Mutations in an antibody Fv against Bacteroides RteC

Target, the RteC protein or possibly one domain of it: MNNTIIIAQRAYDCTSVSVNNISRACKEIQEFFLHCNNITELCNSMDTPTICNVLSLLLAGNLSLVKDLSLGKRTELEDAFQILLSDILLNAKKCGIMAQRIGEMTARAKK

Starting antibody Fv: VH: QVQLVESGAEVKKPGSSVKVSCKASGGSLNLHYISWVRQAPGRGLEWMGRFLPIYGTANYAQNFPGRVTITADKSTSTVYMELRSLTSDDTAVYYCAREGKGVGFDVWGQGTMVTVSS VL: AIRMTQSPSTLSASVGDRVTITCRASQTISRWLAWYQQKPGKAPKLLIYDADSLQSGVPSRFSGSGSGTEFTLTISSLQPDDFATYYCQQIDNSGLTTFGQGTRLEIK

Backbone model:
């Protein structure tokens, strides 16, 4: 299993993208995501600077990585985007189930 | 393929406003930034701003402070650019353009000539 | 705002010549640059995106190169159809866009 992405010969560890980083990135892509059938179509609707912004938000929670990421070729950025977004979708399903259960338990405890 | 068709030429007096439309055929504009770019006769290209219909968000060039508004009607795949407080310096061809997947505008409208004369 | 400066402003060349047009950015823009061709009375046509990627349908005699602050458009063997004005363009990560002032290519 590879939890590393390579862009412009630089390695980025994507093993544990935080929930806050996911939330920030989702604000930039959620409307695209709702109107796209798959990650490839979503990627194709965004320009290269936008992909760099989203990747930086996912990896660092801010735009600090954009300068380094922008050295990458479009194909590298697309590949990284698909890897990270696929992992986020899997993790979001897990978090959604857990959040629903916690909410139910909290509601019962209040009364 | 996607084509962008702009509204017809306009003649305006100084101080008035103009609103140019840009309609897509053969596809939707909703997922793309749509930019407006103008070109005065014999001059270069000048970016005015962009709008992303799906988010309703815009970015504007600083050299048009408060004078440009870009909007869209998602149901008709039409984007509009309104330029207010016209002067003769605003006489130009106005293009709409779709932002492609890379850095660059891959589809352009045919251009709308706006003439401002006193 | 990022300033884009093209050189030369006007270039005269003969059919078959190798032509080079340069675009310089006032600060690094990485690979975020496009090249356009515009003929009189027509909208611009995208030639190159992301500094060096050829747009679909554009003849292979056109190529782009560069990264950072200096970028080059090359036409390897000038054809009569290549008489036009050429523009470079950058887009930053906030979406703000700047065009170069243009280079008029005259066939002589």
């Amino acid at each position: 299993m590879n939890n590393t992405i390579i862009i412009a010969q630089r390695a980025y560890d994507c093993t544990s993208v935080s929930v806050n980083n996911i939330s920030r990135a989702c604000k930039e892509i959620q409307e695209f995501f709702l109107h796209c059938n798959n990650i490839t179509e979503l990627c194709n609707s965004m320009d290269t600077p936008t992909i760099c912004n989203v990747l930086s938000l996912l990896l660092a929670g801010n735009l600090s990585l954009v300068k380094d990421l922008s050295l990458g070729k479009r194909t590298e950025l697309e590949d990284a985007f698909q890897i990270l977004l696929s992992d986020i979708l899997l993790n979001a399903k897990k978090c959604g189930i857990m959040a629903q259960r916690i909410g139910e338990m909290t509601a019962r405890a209040k009364k | 393929q996607v084509q962008l068709v702009e509204s017809g030429a306009e003649v305006k007096k100084p101080g008035s406003s103009v609103k140019v439309s840009c309609k897509a055929s053969g596809g939707s504009l909703n997922l793309h930034y749509i930019s407006w770019v103008r070109q005065a006769p014999g001059r270069g290209l000048e970016w005015m701003g962009r709008f992303l219909p799906i988010y309703g968000t815009a970015n504007y060039a600083q050299n048009f402070p408060g004078r440009v508004t870009i909007t869209a009607d998602k149901s008709t795949s039409t984007v509009y650019m309104e330029l207010r407080s016209l002067t003769s310096d605003d006489t130009a061809v106005y293009y709409c353009a779709r932002e492609g997947k890379g850095v660059g505008f891959d589809v352009w409208g045919q251009g709308t000539m706006v003439t401002v004369s006193s | 705002a990022i300033r884009m400066t093209q050189s030369p402003s006007t270039l005269s060349a003969s059919v078959g010549d190798r032509v080079t047009i340069t675009c310089r950015a006032s600060q690094t823009i990485s690979r975020w640059l496009a090249w356009y061709q515009q003929k009189p009375g027509k909208a611009p046509k995208l030639l190159i995106y992301d500094a060096d990627s050829l747009q679909s349908g554009v003849p292979s005699r056109f190529s782009g190169s560069g990264s950072g602050t200096e970028f080059t458009l090359t036409i390897s063997s000038l054809q009569p159809d290549d008489f036009a004005t050429y523009y470079c363009q950058q887009i930053d990560n906030s979406g703000l866009t700047t065009f170069g002032q243009g280079t008029r290519l005259e066939i002589k």

The site is mostly helical. It includes a target patch around Glu28, Glu31, Phe32 and His35, a central stretch from Asn44 to Cys52, and a region from Val66 to Glu78. Numbering is sequential along each chain rather than by an antibody scheme. Every structure and outcome here is predicted, and none comes from measurement.

1. What does light-chain Ser30 to Gly do to predicted binding? Result: It strengthens it greatly. This CDR-L1 serine packs against and hydrogen-bonds to target Ser70, whereas glycine only grazes Ser70 and Leu71. However, light-chain Arg31 gains a backbone-to-backbone hydrogen bond with Ser70, and heavy-chain Lys101 gains a hydrogen bond to target Asn44. Small, flexible glycine probably lets the loop settle against the target. This variant becomes the current lead.

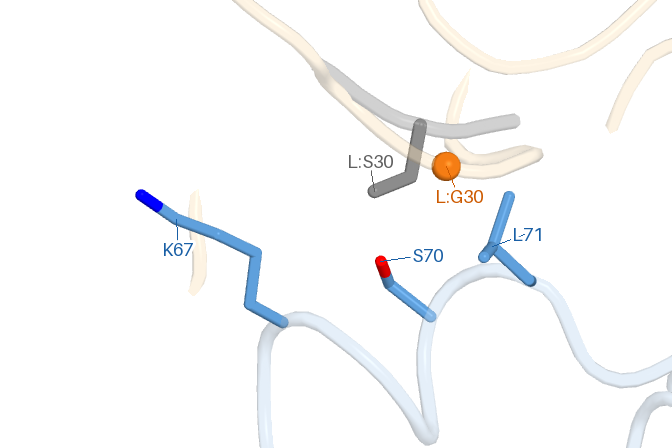
Light-chain Ser30 to Gly, with the old side chain gray, the new residue orange, and target Lys67, Ser70 and Leu71 blue. These views use one predicted model apiece and draw its polar contacts as dashes; the text follows the consensus of the predictions, so the two can differ.

2. Is light-chain Asn93 to Glu worth making? Result: Probably, yes, since a gain in binding is predicted. In CDR-L3, glutamate keeps the packing on target Val66 but loses a backbone hydrogen bond to Asn53. Heavy-chain Lys101 loses its Asn44 bond, along with a close approach to the like-charged target Arg74. These contacts do not clearly explain the gain. The mutation is kept.

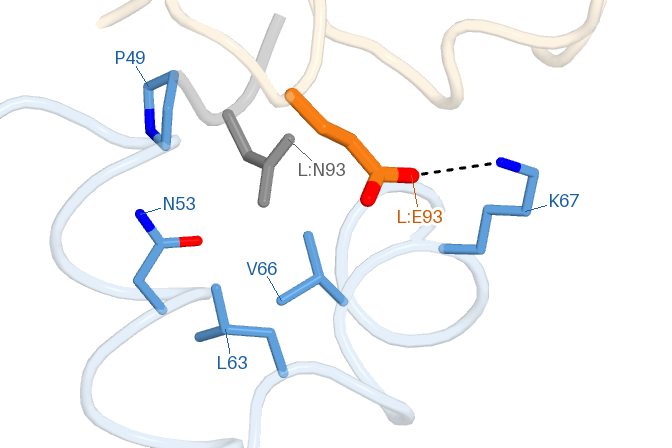
Light-chain Asn93 to Glu, near target Asn53, Val66 and Lys67.

3. True or false: combining heavy-chain Tyr33 to Pro, Arg50 to Lys and Gly102 to Thr with light-chain Ile29 to Val gives weaker predicted binding than the current lead. Result: True, much weaker. Heavy-chain Pro33 packs on target Ser45 and Asp47, and Lys50 forms a salt bridge with Asp47, while the other two new residues make no lasting contact. The pose shifts, costing heavy-chain Leu31, Ile54 and Tyr55 contacts with target His35, Glu31 and Lys27, respectively. Those losses may outweigh the new salt bridge. The current lead stands.

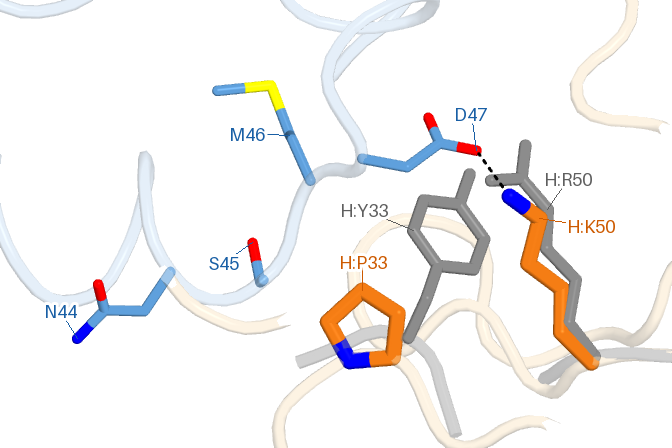
Heavy-chain Tyr33 to Pro and Arg50 to Lys near target Ser45 and Asp47, with the old binder laid onto the new pose.

4. Is predicted binding enhanced by heavy-chain Arg50 to Ser, Leu52 to Ile and Tyr55 to Phe, plus light-chain Arg31 to Ser? Result: No, it is sharply diminished, and the set is dropped. No reliable pose emerges. In the current lead, heavy-chain Tyr55 hydrogen-bonds to the target backbone around Glu28, which phenylalanine's side chain cannot do, and light-chain Arg31 packs on target Leu71 and Lys73. Either substitution could matter, but neither is tested alone.

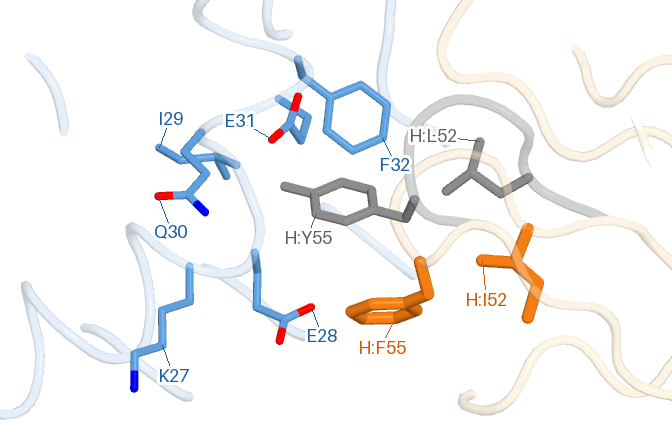
Heavy-chain Tyr55 to Phe and Leu52 to Ile near target Lys27 to Phe32, with the variant laid onto the earlier pose.

5. In the model, does light-chain Thr28 to Lys tighten or loosen the complex? Result: Neither, so the current lead stays. Threonine packs on target Lys67, while the like-charged lysine only brushes it. That contact appears to contribute little.

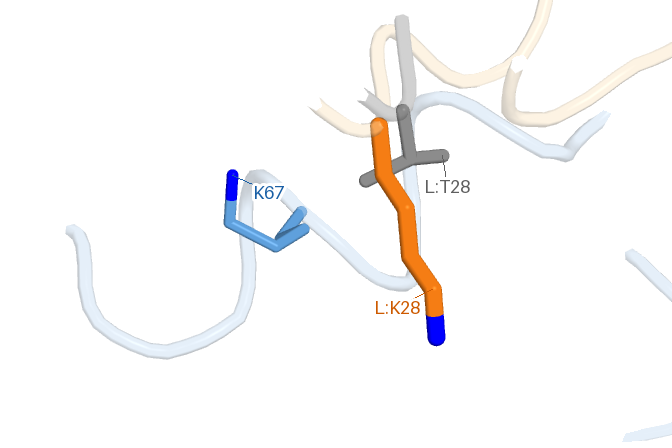
Light-chain Thr28 to Lys, beside target Lys67.

6. If the binder carries heavy-chain Leu52 to Ile, Ile54 to Lys and Tyr55 to Asn, plus light-chain Asp50 to Met, is stronger binding expected? Result: No, it is expected to weaken greatly, and nothing is kept. The variant cannot be placed with confidence. The mutations replace heavy-chain Ile54, which packs on target Glu31 and His35, the backbone-bonding Tyr55, and light-chain Asp50, which hydrogen-bonds to target Thr48. Disturbing so many anchors together may be the cause.

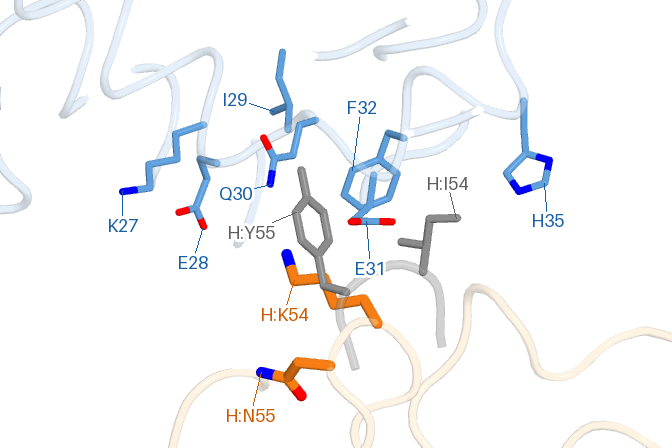
Heavy-chain Tyr55 to Asn and Ile54 to Lys, near target Lys27 to Phe32 and His35.

7. What do heavy-chain Leu31 to Met, Tyr33 to Phe, Tyr55 to His and Val103 to Gly do to predicted binding? Result: They weaken it greatly and are discarded. Heavy-chain Met31 still packs on target Phe32 and His35, and Phe33 still just skims Asp47. But His55 lacks the tyrosine's hydrogen bonds and packing, and Gly103 gives up valine's contact with target Pro49. These two shorter residues are the likeliest causes.

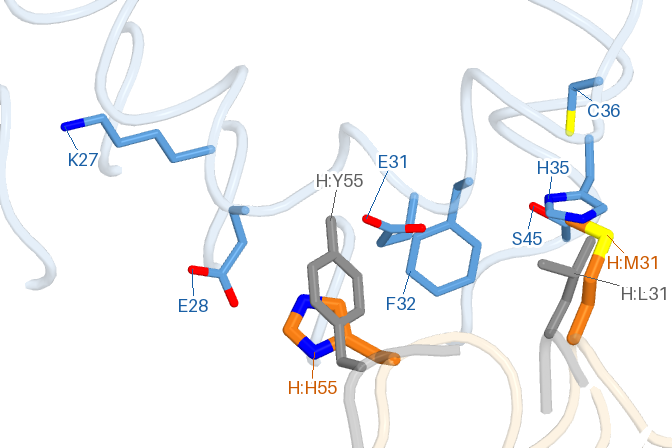
Heavy-chain Tyr55 to His and Leu31 to Met, near target Glu28, Glu31, Phe32 and His35.

8. Is it worth combining heavy-chain Tyr55 to Lys with light-chain Trp32 to Tyr, Glu93 to Tyr and Thr97 to Ile? Result: Probably, yes, as binding is predicted to improve. Heavy-chain Lys55 trades Phe32 packing and several backbone bonds for a salt bridge with target Glu31, retaining the bond to Glu28's backbone. Light-chain Tyr32 keeps tryptophan's packing on target Pro49, Cys52 and Ser70, though not Val66. Light-chain Tyr93 covers Val66, Lys67 and Ser70 and hydrogen-bonds to Ser70, while Ile97 makes no stable contact. Charge pairing and broader packing may both help, but the credit cannot be divided. All four enter the current lead.

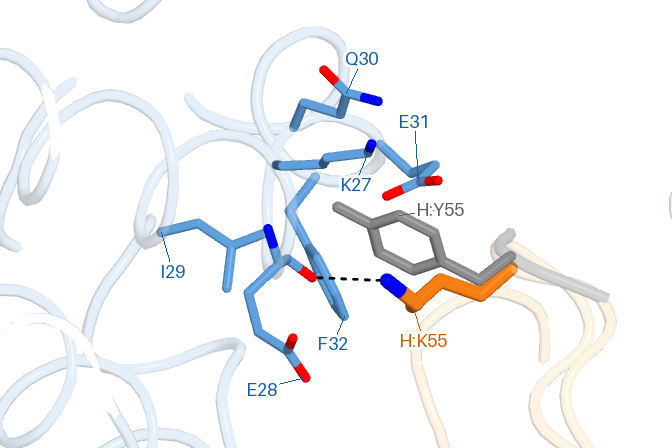
Heavy-chain Tyr55 to Lys, against target Lys27 to Phe32.

9. True or false: heavy-chain Lys55 to Arg with light-chain Arg31 to Leu, Tyr32 to Leu and Tyr93 to Gln lowers predicted binding. Result: True, by a wide margin, so the set is rejected. Heavy-chain Arg55 forms salt bridges with both target Glu28 and Glu31. However, light-chain Leu31 loses the bond to target Leu71's backbone, Leu32 leaves Pro49 and Cys52, and Gln93 retains only Val66. Heavy-chain Lys101 also loses its backbone bond with target Thr48. Added salt bridges apparently cannot make up for these losses.

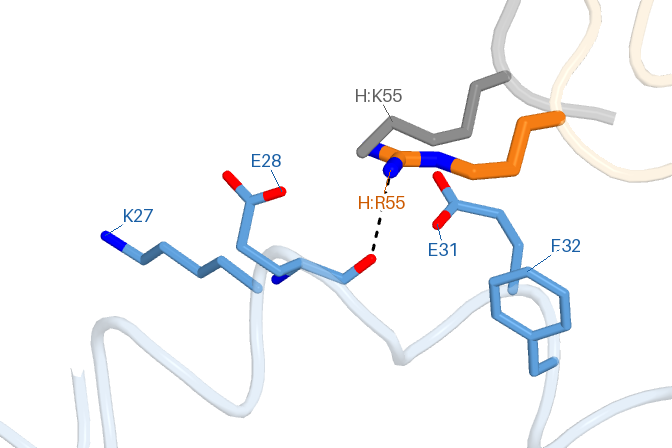
Heavy-chain Lys55 to Arg, near target Glu28 and Glu31.

10. Is predicted binding enhanced by light-chain Tyr32 to Val? Result: No, it is greatly diminished, and tyrosine stays. The ring spans target Pro49, Cys52 and Ser70, whereas valine scarcely reaches Thr48 and Pro49. Light-chain Tyr93 also loses its Lys67 packing and Ser70 hydrogen bond. This single mutation suggests that the position needs a large side chain, which may also support its neighbours.

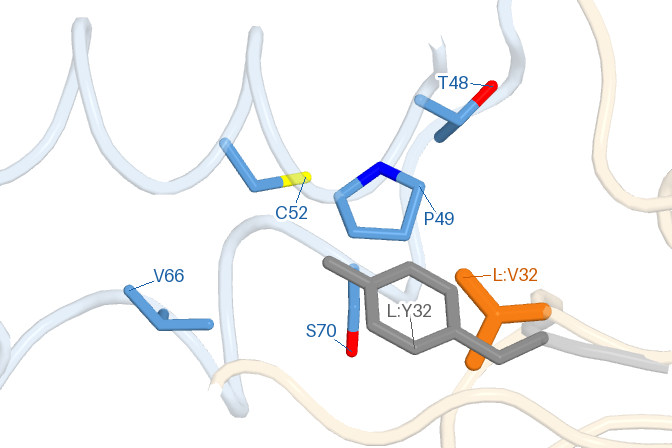
Light-chain Tyr32 to Val, near target Pro49, Cys52 and Ser70.

11. Does light-chain Tyr93 to Phe tighten or loosen the modelled complex? Result: Neither, and it is not adopted. Phenylalanine loses the hydrogen bond to target Ser70 but still packs on Val66, Lys67 and Ser70. The hydroxyl seems dispensable when the ring remains.

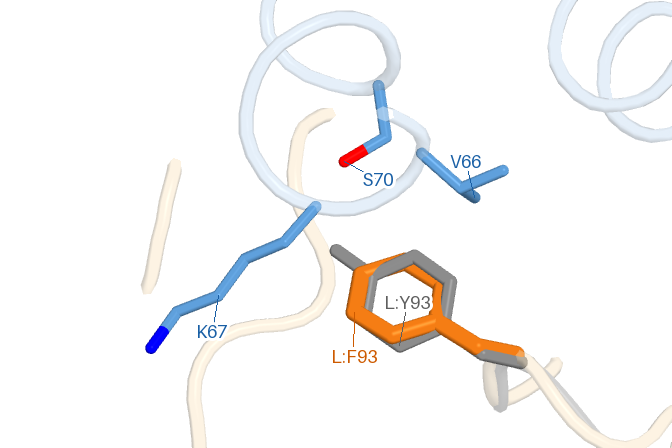
Light-chain Tyr93 to Phe, against target Val66, Lys67 and Ser70.

12. If the binder carries heavy-chain Tyr33 to Phe, does predicted binding get stronger? Result: No, it stays about the same, as does the current lead. Either ring makes only glancing contact with target Asp47, so the hydroxyl probably has little to do.

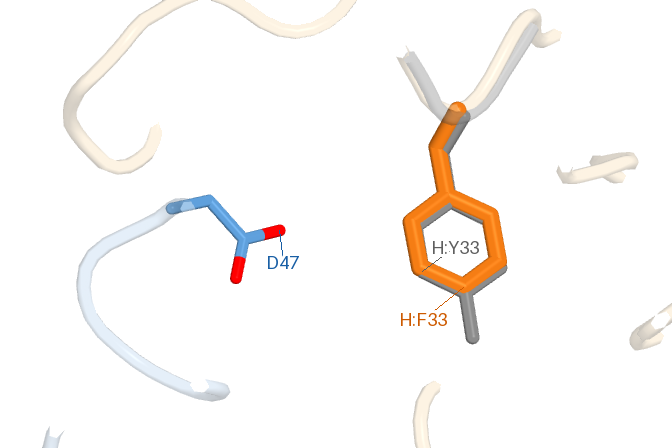
Heavy-chain Tyr33 to Phe, beside target Asp47.

13. What does heavy-chain Leu31 to Phe do to predicted binding? Result: Nothing notable, and leucine is retained. Both side chains pack on target Phe32 and His35. This patch seems to accept a larger hydrophobic group without rewarding it.

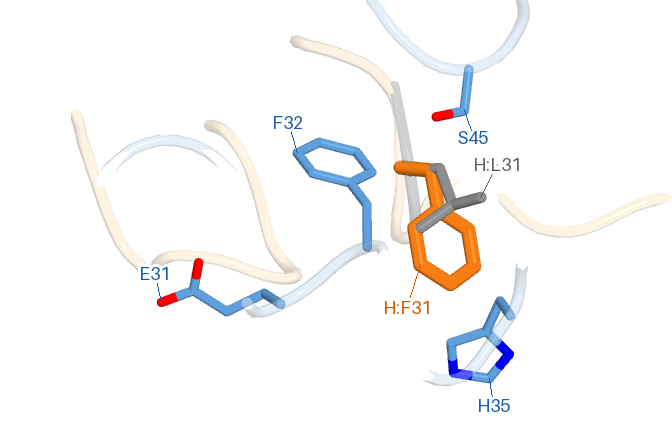
Heavy-chain Leu31 to Phe, near target Phe32 and His35.

14. Is light-chain Gly30 to Leu worth making? Result: Probably not, since binding is predicted to fall steeply. Leucine adds packing on target Lys67 and Ser70, but light-chain Arg31 loses its bonds to the Ser70 and Leu71 backbone and its packing on Lys73. The added bulk likely pushes the loop out of position. Glycine stays.

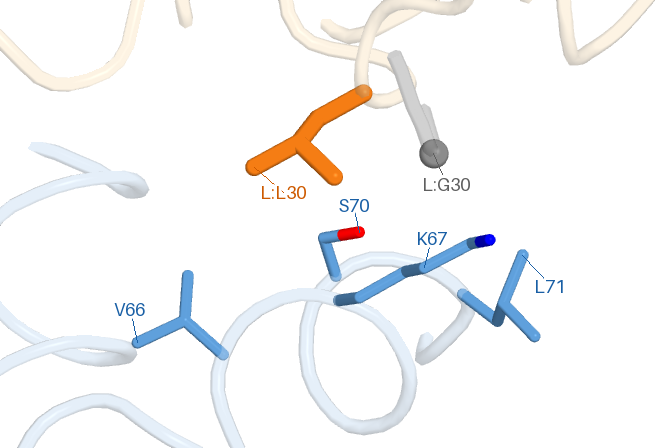
Light-chain Gly30 to Leu, near target Lys67, Ser70 and Leu71.

15. True or false: heavy-chain Glu99 to Tyr, Lys101 to His and Gly102 to Gln, plus light-chain Ile29 to Asn, reduce predicted binding. Result: True, and severely, so none is kept. In CDR-H3, Tyr99 replaces a like-charge approach to target Asp47 with packing. His101 keeps the backbone bonds to target Thr48 and Arg74 and adds contacts with Asn44 and Ser45, but stops packing on Arg74. The other two positions remain marginal, and light-chain Asp50 loses its packing on Thr48. The contacts do not account for so large a fall.

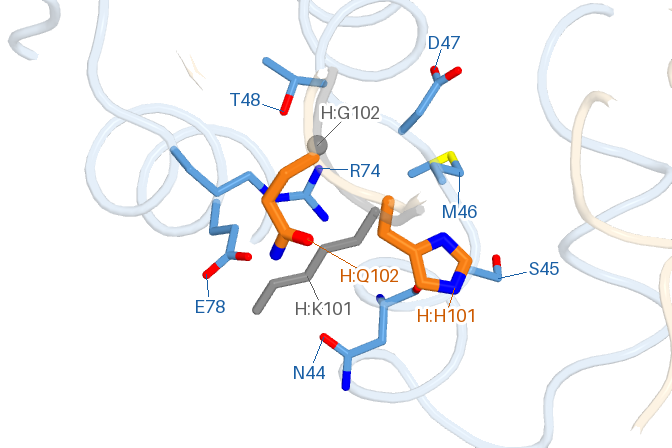
Heavy-chain Lys101 to His and Gly102 to Gln, near target Asn44, Ser45, Thr48 and Arg74.

16. Is predicted binding enhanced by light-chain Gly30 to Asn? Result: No, it is diminished, though less than with leucine. Asparagine hydrogen-bonds to target Ser70 and the Lys67 backbone, yet light-chain Arg31 again loses its bond to Leu71's backbone. Like serine and leucine, it touches the target more than glycine does and fares worse, suggesting that loop fit matters most here. The current lead stands.

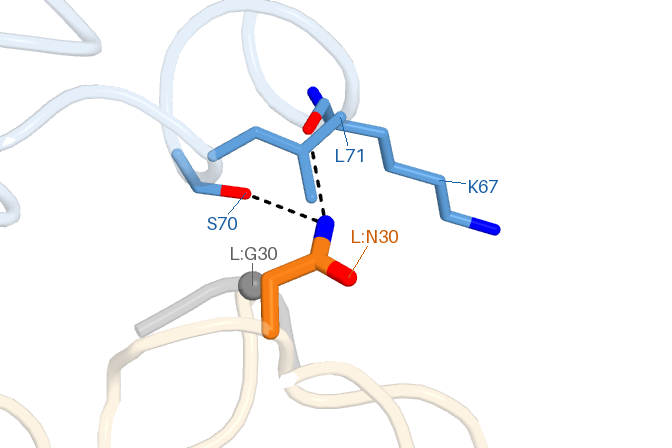
Light-chain Gly30 to Asn, near target Lys67, Ser70 and Leu71.

The best design overall comes from trial 8. It differs from the start by heavy-chain Lys55 and light-chain Gly30, Tyr32, Tyr93 and Ile97, and is predicted to bind far better, with a confidently modelled interface.

Final sequence: VH: QVQLVESGAEVKKPGSSVKVSCKASGGSLNLHYISWVRQAPGRGLEWMGRFLPIKGTANYAQNFPGRVTITADKSTSTVYMELRSLTSDDTAVYYCAREGKGVGFDVWGQGTMVTVSS VL: AIRMTQSPSTLSASVGDRVTITCRASQTIGRYLAWYQQKPGKAPKLLIYDADSLQSGVPSRFSGSGSGTEFTLTISSLQPDDFATYYCQQIDYSGLITFGQGTRLEIK

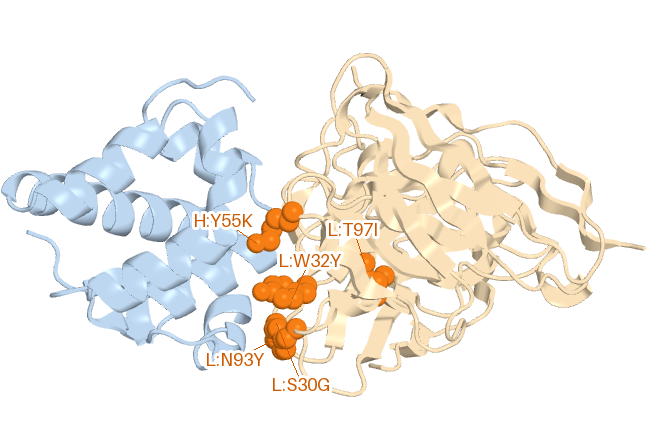
The final complex, with the target pale blue, the binder pale orange, and side chains that differ from the start as orange spheres.

Against this target, the predictions favor glycine at light-chain 30, beside an Arg31 that bonds to the backbone of target Ser70 and Leu71. They favor a large aromatic at light-chain 32 over target Pro49 and Cys52, and either tyrosine or phenylalanine at light-chain 93 over Val66, Lys67 and Ser70.

At heavy-chain 55, the favored designs have a long side chain that hydrogen-bonds to the target backbone at Glu28, with lysine also pairing with Glu31. Hydrophobic residues at heavy-chain 31 and 54 cover target Phe32 and His35. In the centre, heavy-chain Lys101 and light-chain Asp50 hold target Thr48, and heavy-chain Val103 rests on Pro49, though none of these three is tested alone.

The predictions argue against adding a side chain at light-chain 30, shrinking light-chain 32 to a small aliphatic residue, or gaining salt bridges at the expense of established packing and backbone hydrogen bonds.